# Substitutions in a minibinder against an ImmA/IrrE family metallo-endopeptidase

The starting design is a 66-residue helical minibinder that lies across strands and neighbouring loops of its target, an ImmA/IrrE family metallo-endopeptidase from Bacilli.

Target sequence, possibly one domain of the protein: MDKIDFTLKKLLKKHETNDVEKLIKCSGILLLHTELDRDTWGFTCSHKRITSIVINQNLTHETSTFVMAHELGHALLHKGVNTPFLRNVTTGTFIPRIEKEANQFAFKLLLNSFENYEAMTKYQILDTLSLPDEMERFIKK

Starting binder: MSERERSFFIELLKRILRANGFSDEEIESIDYDRVLEKFGSELQEFLSGNLDLEDFVSFVLRYARQ

Computed backbone of the complex, before any changes:
């Protein structure tokens, strides 16, 4: 079982919900929805064991849910990392390893209730989650 | 500053102080409205992504320890 699968299984078993906002709150993580720069979707910050997630209030509900799952991934997998989640990550289509892991965590969390989502195409995943097509690049198959 | 932002920062500040050895009595004695006024620019820099959490924590701890 890889690191992401282990972390997700432990989280879901402990809190018995797949509601991202409830998972954040039950994990003792402070959550704020507020105005952020247009190109900043959200970020995770930590000090010792104090973790905060800040989400751009101007996102659609579905995009906000994905970003919360992504930032929760950072909080659980990447302690001590403060990287903003931007709409335009890089011009060269490069996605850093920790961002790929946070994206993978987010998709696995949000698709946890779907039988065998591994068989879904990238566009089936985006359609199911009501996410914009530009996010296809965040899905690894 | 919205009430949602105020509530978030007060809880954040309480947790930071607790993590750095402040007693519950010390934490509850603080005038948080005055702290938020004093550090208003630092709070905006934090929300804008121009100040990381460790720098913000440093400002708060220096203030709280005077």
């Amino acid at each position: 079982m890889d690191k992401i699968d282990f972390t997700l299984k432990k989280l879901l078993k402990k809190h018995e919900t797949n509601d991202v906002e409830k998972l954040i709150k039950c994990s003792g993580i402070l959550l704020l929805h507020t105005e952020l720069d247009r190109d900043t979707w959200g970020f995770t910050c930590s000090h010792k064991r104090i973790t905060s997630i800040v989400i751009n209030q101007n996102l659609t509900h579905e995009t906000s849910t994905f970003v919360m799952a992504h930032e929760l991934g950072h909080a659980l997998l990447h302690k001590g990392v403060n990287t903003p989640f931007l709409r335009n990550v890089t011009t060269g289509t490069f996605i850093p390893r920790i961002e790929k892991e946070a994206n993978q965590f987010a998709f696995k969390l949000l698709l946890n209730s779907f039988e065998n989502y591994e068989a879904m195409t990238k566009y089936q995943i985006l359609d199911t989650l009501s996410l914009p097509d530009e996010m296809e690049r965040f899905i690894k198959k | 500053m919205s009430e949602r932002e105020r509530s978030f920062f007060i809880e954040l500040l309480k947790r930071i102080l607790r993590a750095n050895g402040f007693s519950d009595e010390e934490i509850e004695s603080i005038d948080y409205d005055r702290v938020l006024e004093k550090f208003g620019s630092e709070l905006q820099e934090f929300l804008s992504g121009n100040l990381d959490l460790e720098d913000f924590v440093s400002f708060v701890l220096r203030y709280a320890r005077q």

Every structure and binding outcome here comes from computation, and none has been measured.

The binder covers two patches. On helix 1, Phe8, Glu11, Leu12 and Arg15 gather around target Leu30, while Arg4 and Glu5 rest against target Leu32. At the other patch, the binder's Asn20 and its helix 4 residues Leu53, Glu54 and Val57 surround target His47, and Phe46 on helix 3 meets target Phe43 and Cys45.

Each step modifies the working design, meaning the best so far, and is compared with it. Residues belong to the binder unless marked as the target's.

## Step 1: Ile16Leu

For the Ile16Leu variant, predicted binding stays about the same. On helix 1, Ile16 only grazes target Ile50, whereas leucine, branching farther from the backbone, settles against target His47 and Ile50. Nearby changes may offset that gain: Asn20 leans onto target Lys48 and loses its hydrogen bond to target His47, and Glu54 stops packing against that histidine. Ile16 stays.

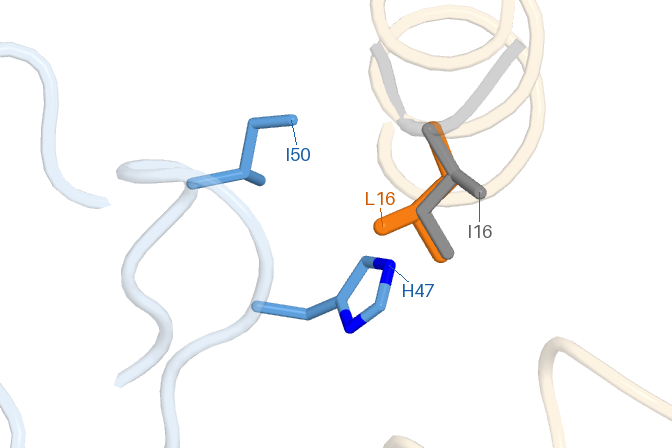
Ile16Leu, with the old side chain in gray, the new one in orange, and target His47 and Ile50 in blue. The close-ups each come from a single predicted structure, whose polar contacts are dashed; some don't hold up in repeat predictions, and the text doesn't count them.

## Step 2: Ile16Val

Variant Ile16Val has a predicted affinity similar to the working design's. The smaller valine trades a glancing touch on target Ile50 for contact with target His47. The position seems to tolerate several aliphatic shapes, and the starting design remains in place.

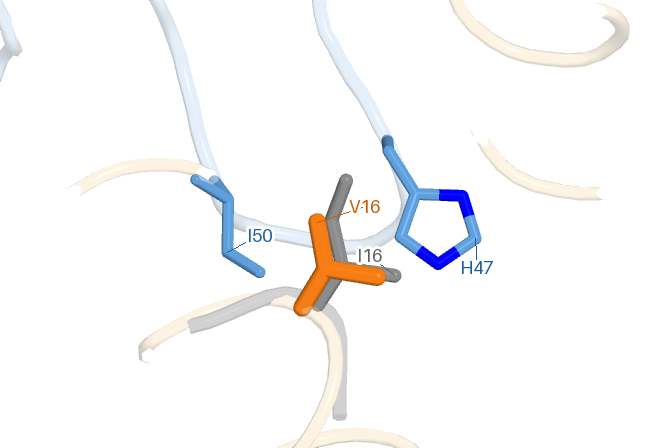
Ile16Val beside target His47 and Ile50.

## Step 3: Glu11Asp and Glu54Leu

Summary for Glu11Asp with Glu54Leu: a large predicted setback. The variant cannot be placed reliably on the target, so its contacts are unknown. Aspartate shortens a side chain that lay against target Leu30, and leucine cannot reproduce Glu54's hydrogen bond to target His47. Either could be responsible, and both are dropped.

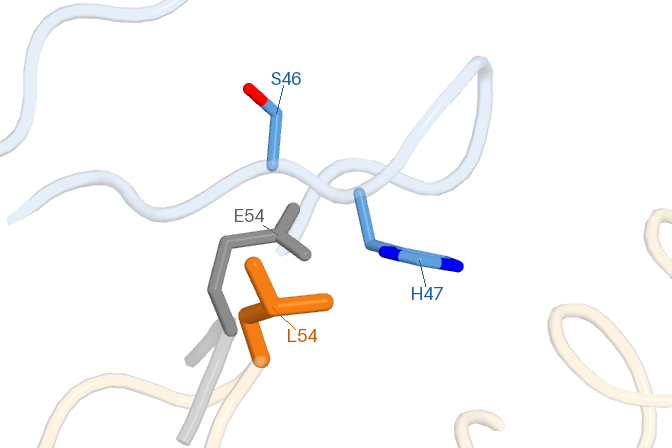
Glu54Leu laid onto the earlier design's pose, near target Ser46 and His47.

## Step 4: Arg4Tyr, Glu5Thr, Asn20Trp and Val57Thr

With Arg4Tyr, Glu5Thr, Asn20Trp and Val57Thr, binding is expected to deteriorate sharply. No dependable pose emerges. In the working design, Arg4 hydrogen-bonds to the backbone of target His33, Glu5 to target Thr34, and Asn20 to target His47 and Lys48, while Val57 gives that histidine a nonpolar neighbour. Both patches change together, so the cause cannot be isolated. None is kept.

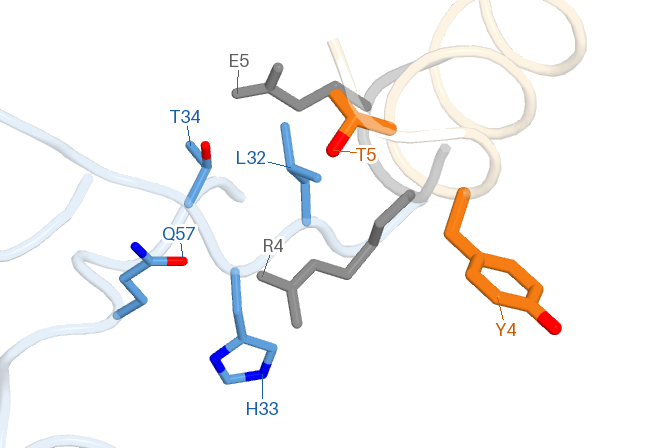
Arg4Tyr and Glu5Thr overlaid on the earlier design's pose, with target Leu32, His33 and Thr34.

## Step 5: Gln44Met

Variant Gln44Met has a much lower predicted affinity. Neither residue at this helix 3 position makes lasting contact with the target, yet Phe46 loses its packing against target Phe43, as does Glu54 against target His47. The less polar methionine may shift how the helices sit, an indirect effect. Gln44 stays.

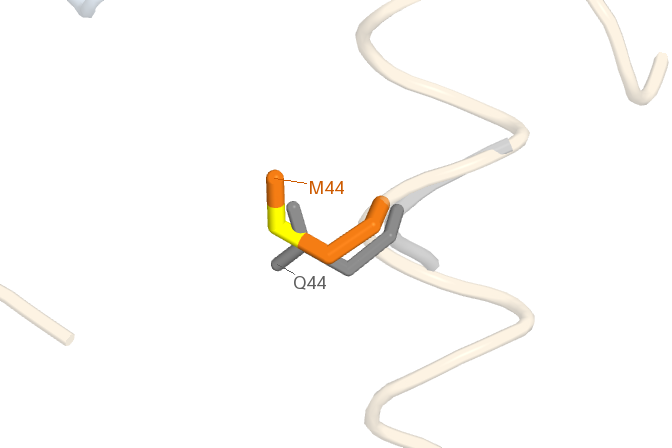
Gln44Met, with no target residue near enough to draw.

## Step 6: Arg4Val, Asn20Glu, Phe56Leu and Ser58Glu

Summary for Arg4Val, Asn20Glu, Phe56Leu and Ser58Glu: a predicted improvement. Glu20 preserves the hydrogen bond to target His47, and its negative charge turns the hydrogen bond with target Lys48 into a salt bridge. Val4 gives up arginine's backbone hydrogen bond and only brushes target Leu32 and His33. Positions 56 and 58 remain off the interface.

The charge pair is a plausible explanation, although it is not tested alone. All four substitutions enter the working design.

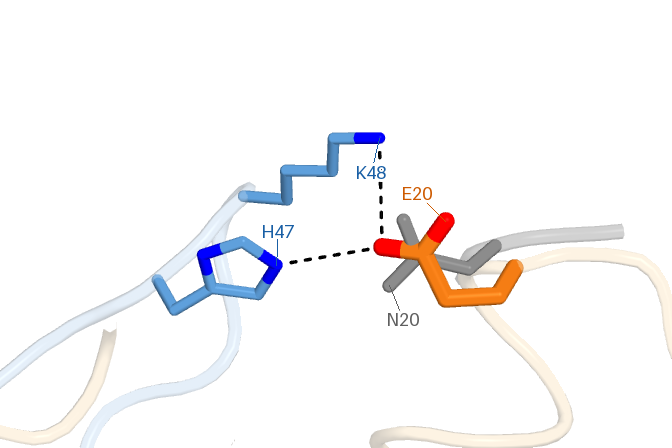
Asn20Glu with target His47 and Lys48.

## Step 7: Glu5Met and Glu11Gln

For the Glu5Met and Glu11Gln variant, modelled binding deteriorates greatly. Gln11 still rests on target Leu30, and Ile16 gains contact with target Ile50. Met5, however, loses the hydrogen bond to target Thr34 and hardly reaches target Leu32 or Thr34. This suggests that position 5 needs a polar tip, though losing Glu11's charge could also matter. Both glutamates stay.

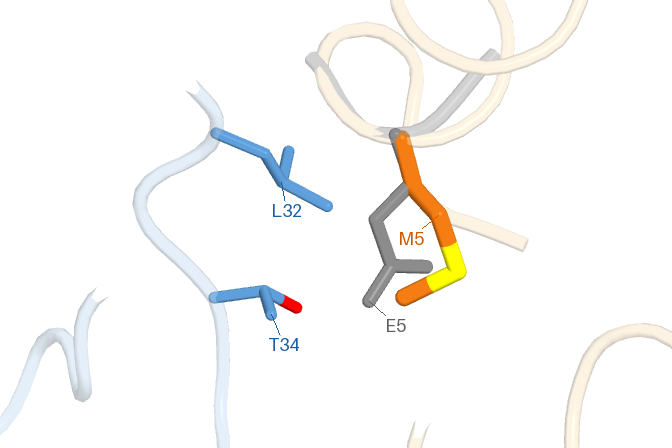
Glu5Met next to target Leu32 and Thr34.

## Step 8: Phe8Ile and Leu12Trp

The variant carrying Phe8Ile and Leu12Trp has a far lower computed affinity. Its placement is too uncertain to read contacts from. Phe8 had spread across target Leu30, Leu31, Leu32 and Ser52, a surface that isoleucine may be too small to cover. Tryptophan may also crowd the spot where Leu12 met target Leu30. The pair is discarded.

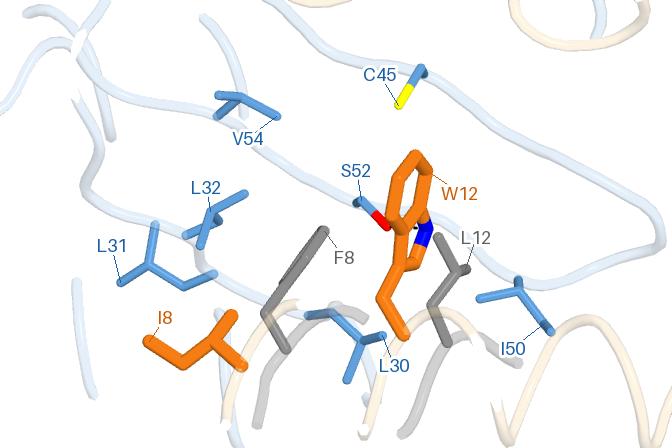
Phe8Ile and Leu12Trp among target residues including Leu30, Leu31, Leu32 and Ser52.

## Step 9: Leu53Phe

Summary for Leu53Phe: an improvement in predicted binding. Phenylalanine lies against target Cys45, Ser46 and His47, just as leucine did. With the partners unchanged, the gain may reflect a better fit of the broad, flat ring against this strand. Phe53 is carried forward.

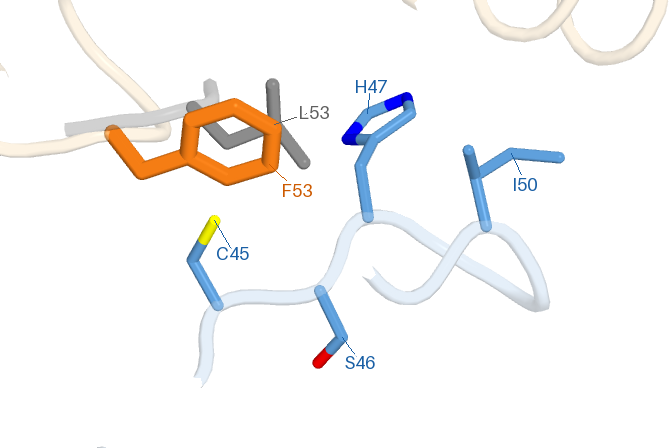
Leu53Phe alongside target Cys45, Ser46, His47 and Ile50.

## Step 10: Glu11Leu and Ile16Met

With Glu11Leu and Ile16Met, binding is predicted to weaken severely. The model finds no trustworthy pose. In the working design, Glu11 lies on target Leu30 and Ile16 now touches target His47. Leucine might seem a natural partner for another leucine, but it removes a charge, while methionine adds length and flexibility. Their effects cannot be separated, and neither is retained.

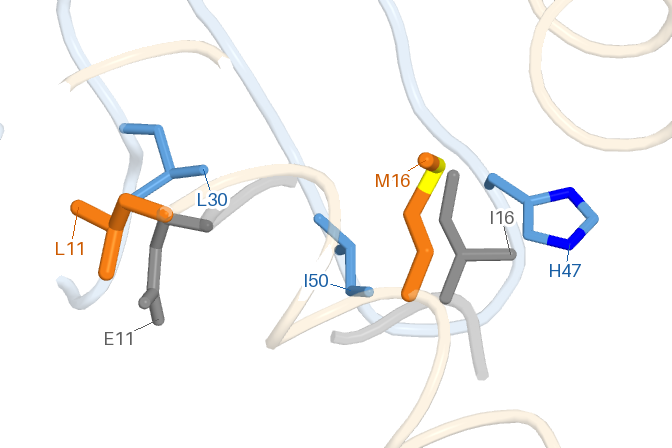
Ile16Met and Glu11Leu with target Leu30, His47 and Ile50.

## Step 11: Ile16Leu and Arg18Lys

The Ile16Leu and Arg18Lys variant has a higher predicted affinity. Leu16 keeps the contact with target His47 and adds target Ile50, and Glu54 packs against that histidine again. Position 18 has no persistent target contact before or after.

Ile16Leu was neutral in step 1, so either the intervening substitutions make leucine more useful or Lys18 helps indirectly. Both join the working design.

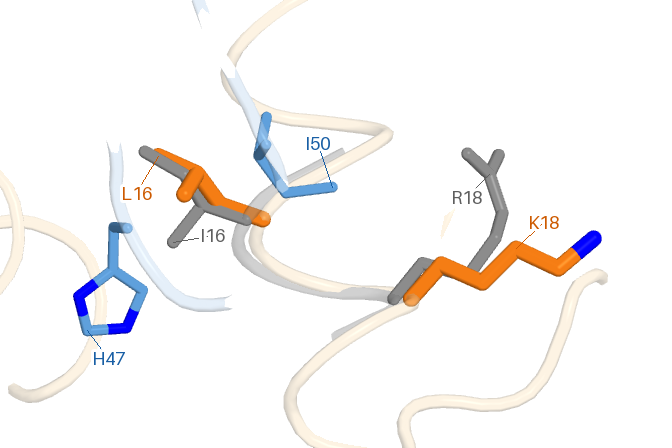
Ile16Leu and Arg18Lys, shown with target His47 and Ile50.

## Step 12: Phe59Leu and Val60Ile

Summary for Phe59Leu with Val60Ile: a computed improvement. Neither helix 4 position steadily touches the target in either version, so the contacts do not explain it. Altered hydrophobic packing within the binder is one possibility. Both substitutions are kept.

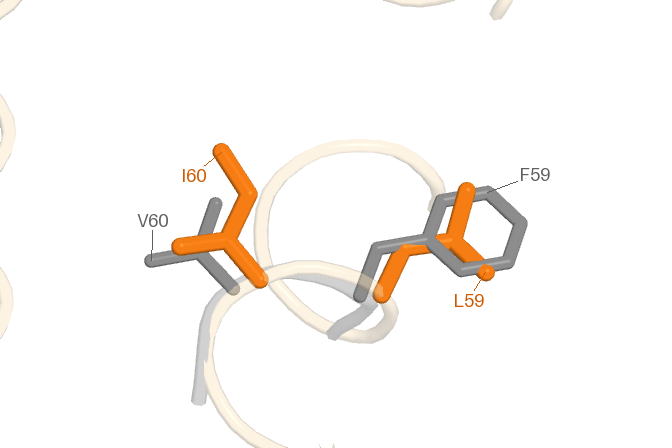
Phe59Leu and Val60Ile, with no target residue close enough to show.

## Step 13: Leu12Ala and Phe46Met

For the Leu12Ala and Phe46Met variant, expected binding falls steeply. No reliable arrangement of the complex is found. Alanine removes most of the side chain that met target Leu30, and methionine replaces the ring that rested on target Phe43 and Cys45. Poorer hydrophobic coverage at either patch could account for the result. Leu12 and Phe46 stay.

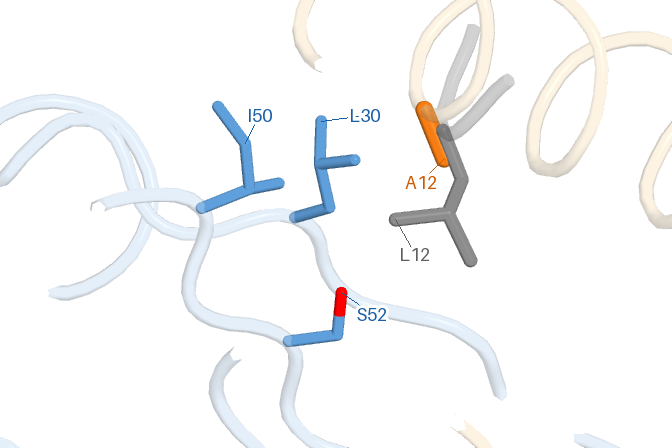
Leu12Ala near target Leu30, Ile50 and Ser52.

## Step 14: Glu5Gln, Ala19Trp, Glu20His and Glu54Ser

The variant with Glu5Gln, Ala19Trp, Glu20His and Glu54Ser has a much lower modelled affinity. Gln5 keeps the hydrogen bond to target Thr34 but loses glutamate's packing. Ala19 sat against target Ile50, whereas the bulky tryptophan lies on target Lys48 and Arg49.

His20 and Ser54 both lose their hydrogen bonds to target His47, and the salt bridge to target Lys48 disappears. Dismantling this polar network probably contributes, though no substitution is isolated. All are dropped.

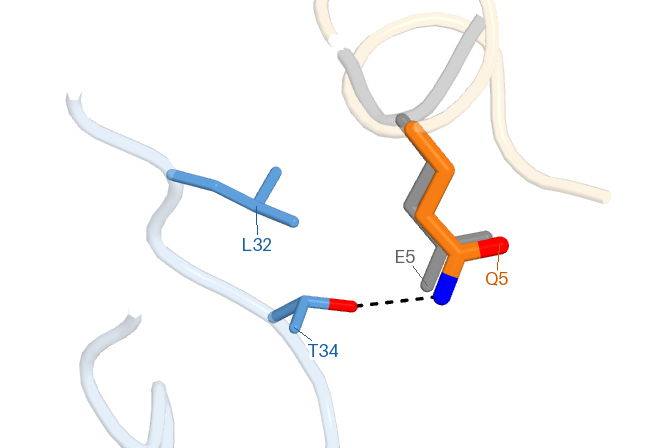
Glu5Gln beside target Leu32 and Thr34.

## Step 15: Leu12Phe, Glu20Asp, Glu54Tyr and Val57Ile

Summary for Leu12Phe, Glu20Asp, Glu54Tyr and Val57Ile: a major predicted setback. Phe12 reaches target Ile50 as well as target Leu30, and Ile57 stays against target His47. Tyr54 leaves that histidine and hydrogen-bonds to target Asn82 and the backbone of target Ser46.

Asp20 keeps the charge but appears too short, losing both the hydrogen bond to target His47 and the salt bridge to target Lys48. Leu16, Ala19 and Phe46 also lose packing. The new contacts apparently fail to compensate, and the set is rejected.

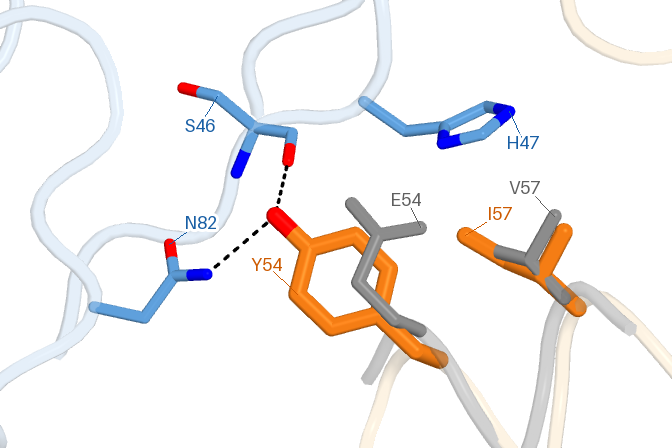
Glu54Tyr and Val57Ile with target Ser46, His47 and Asn82.

## Step 16: Phe53Ile

For the Phe53Ile variant, predicted binding persists essentially unchanged. Isoleucine covers the same target Cys45, Ser46 and His47, although Phe46 slips off target Phe43. An aromatic ring therefore seems unnecessary here, and phenylalanine's earlier advantage over leucine may depend on shape or on the surrounding substitutions. Phe53 stays.

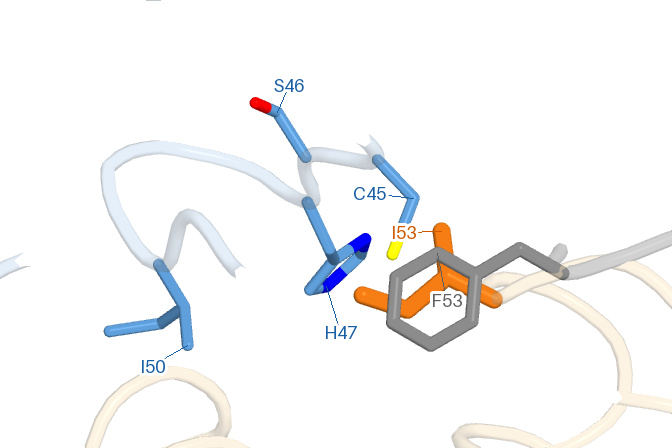
Phe53Ile alongside target Cys45, Ser46, His47 and Ile50.

## What the predictions favor for this target

The best design is the one from step 12, with far better predicted binding than the start. It carries Arg4Val, Ile16Leu, Arg18Lys, Asn20Glu, Leu53Phe, Phe56Leu, Ser58Glu, Phe59Leu and Val60Ile.

Final binder: MSEVERSFFIELLKRLLKAEGFSDEEIESIDYDRVLEKFGSELQEFLSGNLDFEDLVELILRYARQ

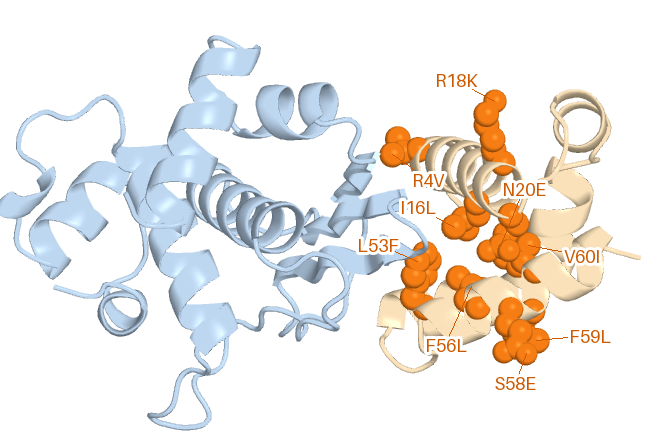
The final complex, with the target in pale blue, the binder in pale orange, and side chains that differ from the start as orange spheres.

Around target Leu30 and Leu32, the predictions favor hydrophobic coverage by Phe8 and Leu12, flanked by long polar side chains. Glu5 hydrogen-bonds to target Thr34, Glu11 lies on target Leu30, and Arg15, which was never varied, hydrogen-bonds to the backbone of target Gly28.

Around target His47, they favor glutamates at 20 and 54 for hydrogen bonding, with Glu20 also pairing with target Lys48. Nonpolar residues complete the site: Leu16 and a small Ala19 on target Ile50, Val57 on target His47, Phe46 on target Phe43 and Cys45, and phenylalanine or isoleucine at 53.

The predictions argue against shortening or neutralizing the interface glutamates and against resizing Phe8, Leu12 or Phe46, although that evidence comes from combined substitutions. They also call for care away from the interface, where the changes at 59 and 60 together help modelled binding and Gln44Met alone sharply reduces it.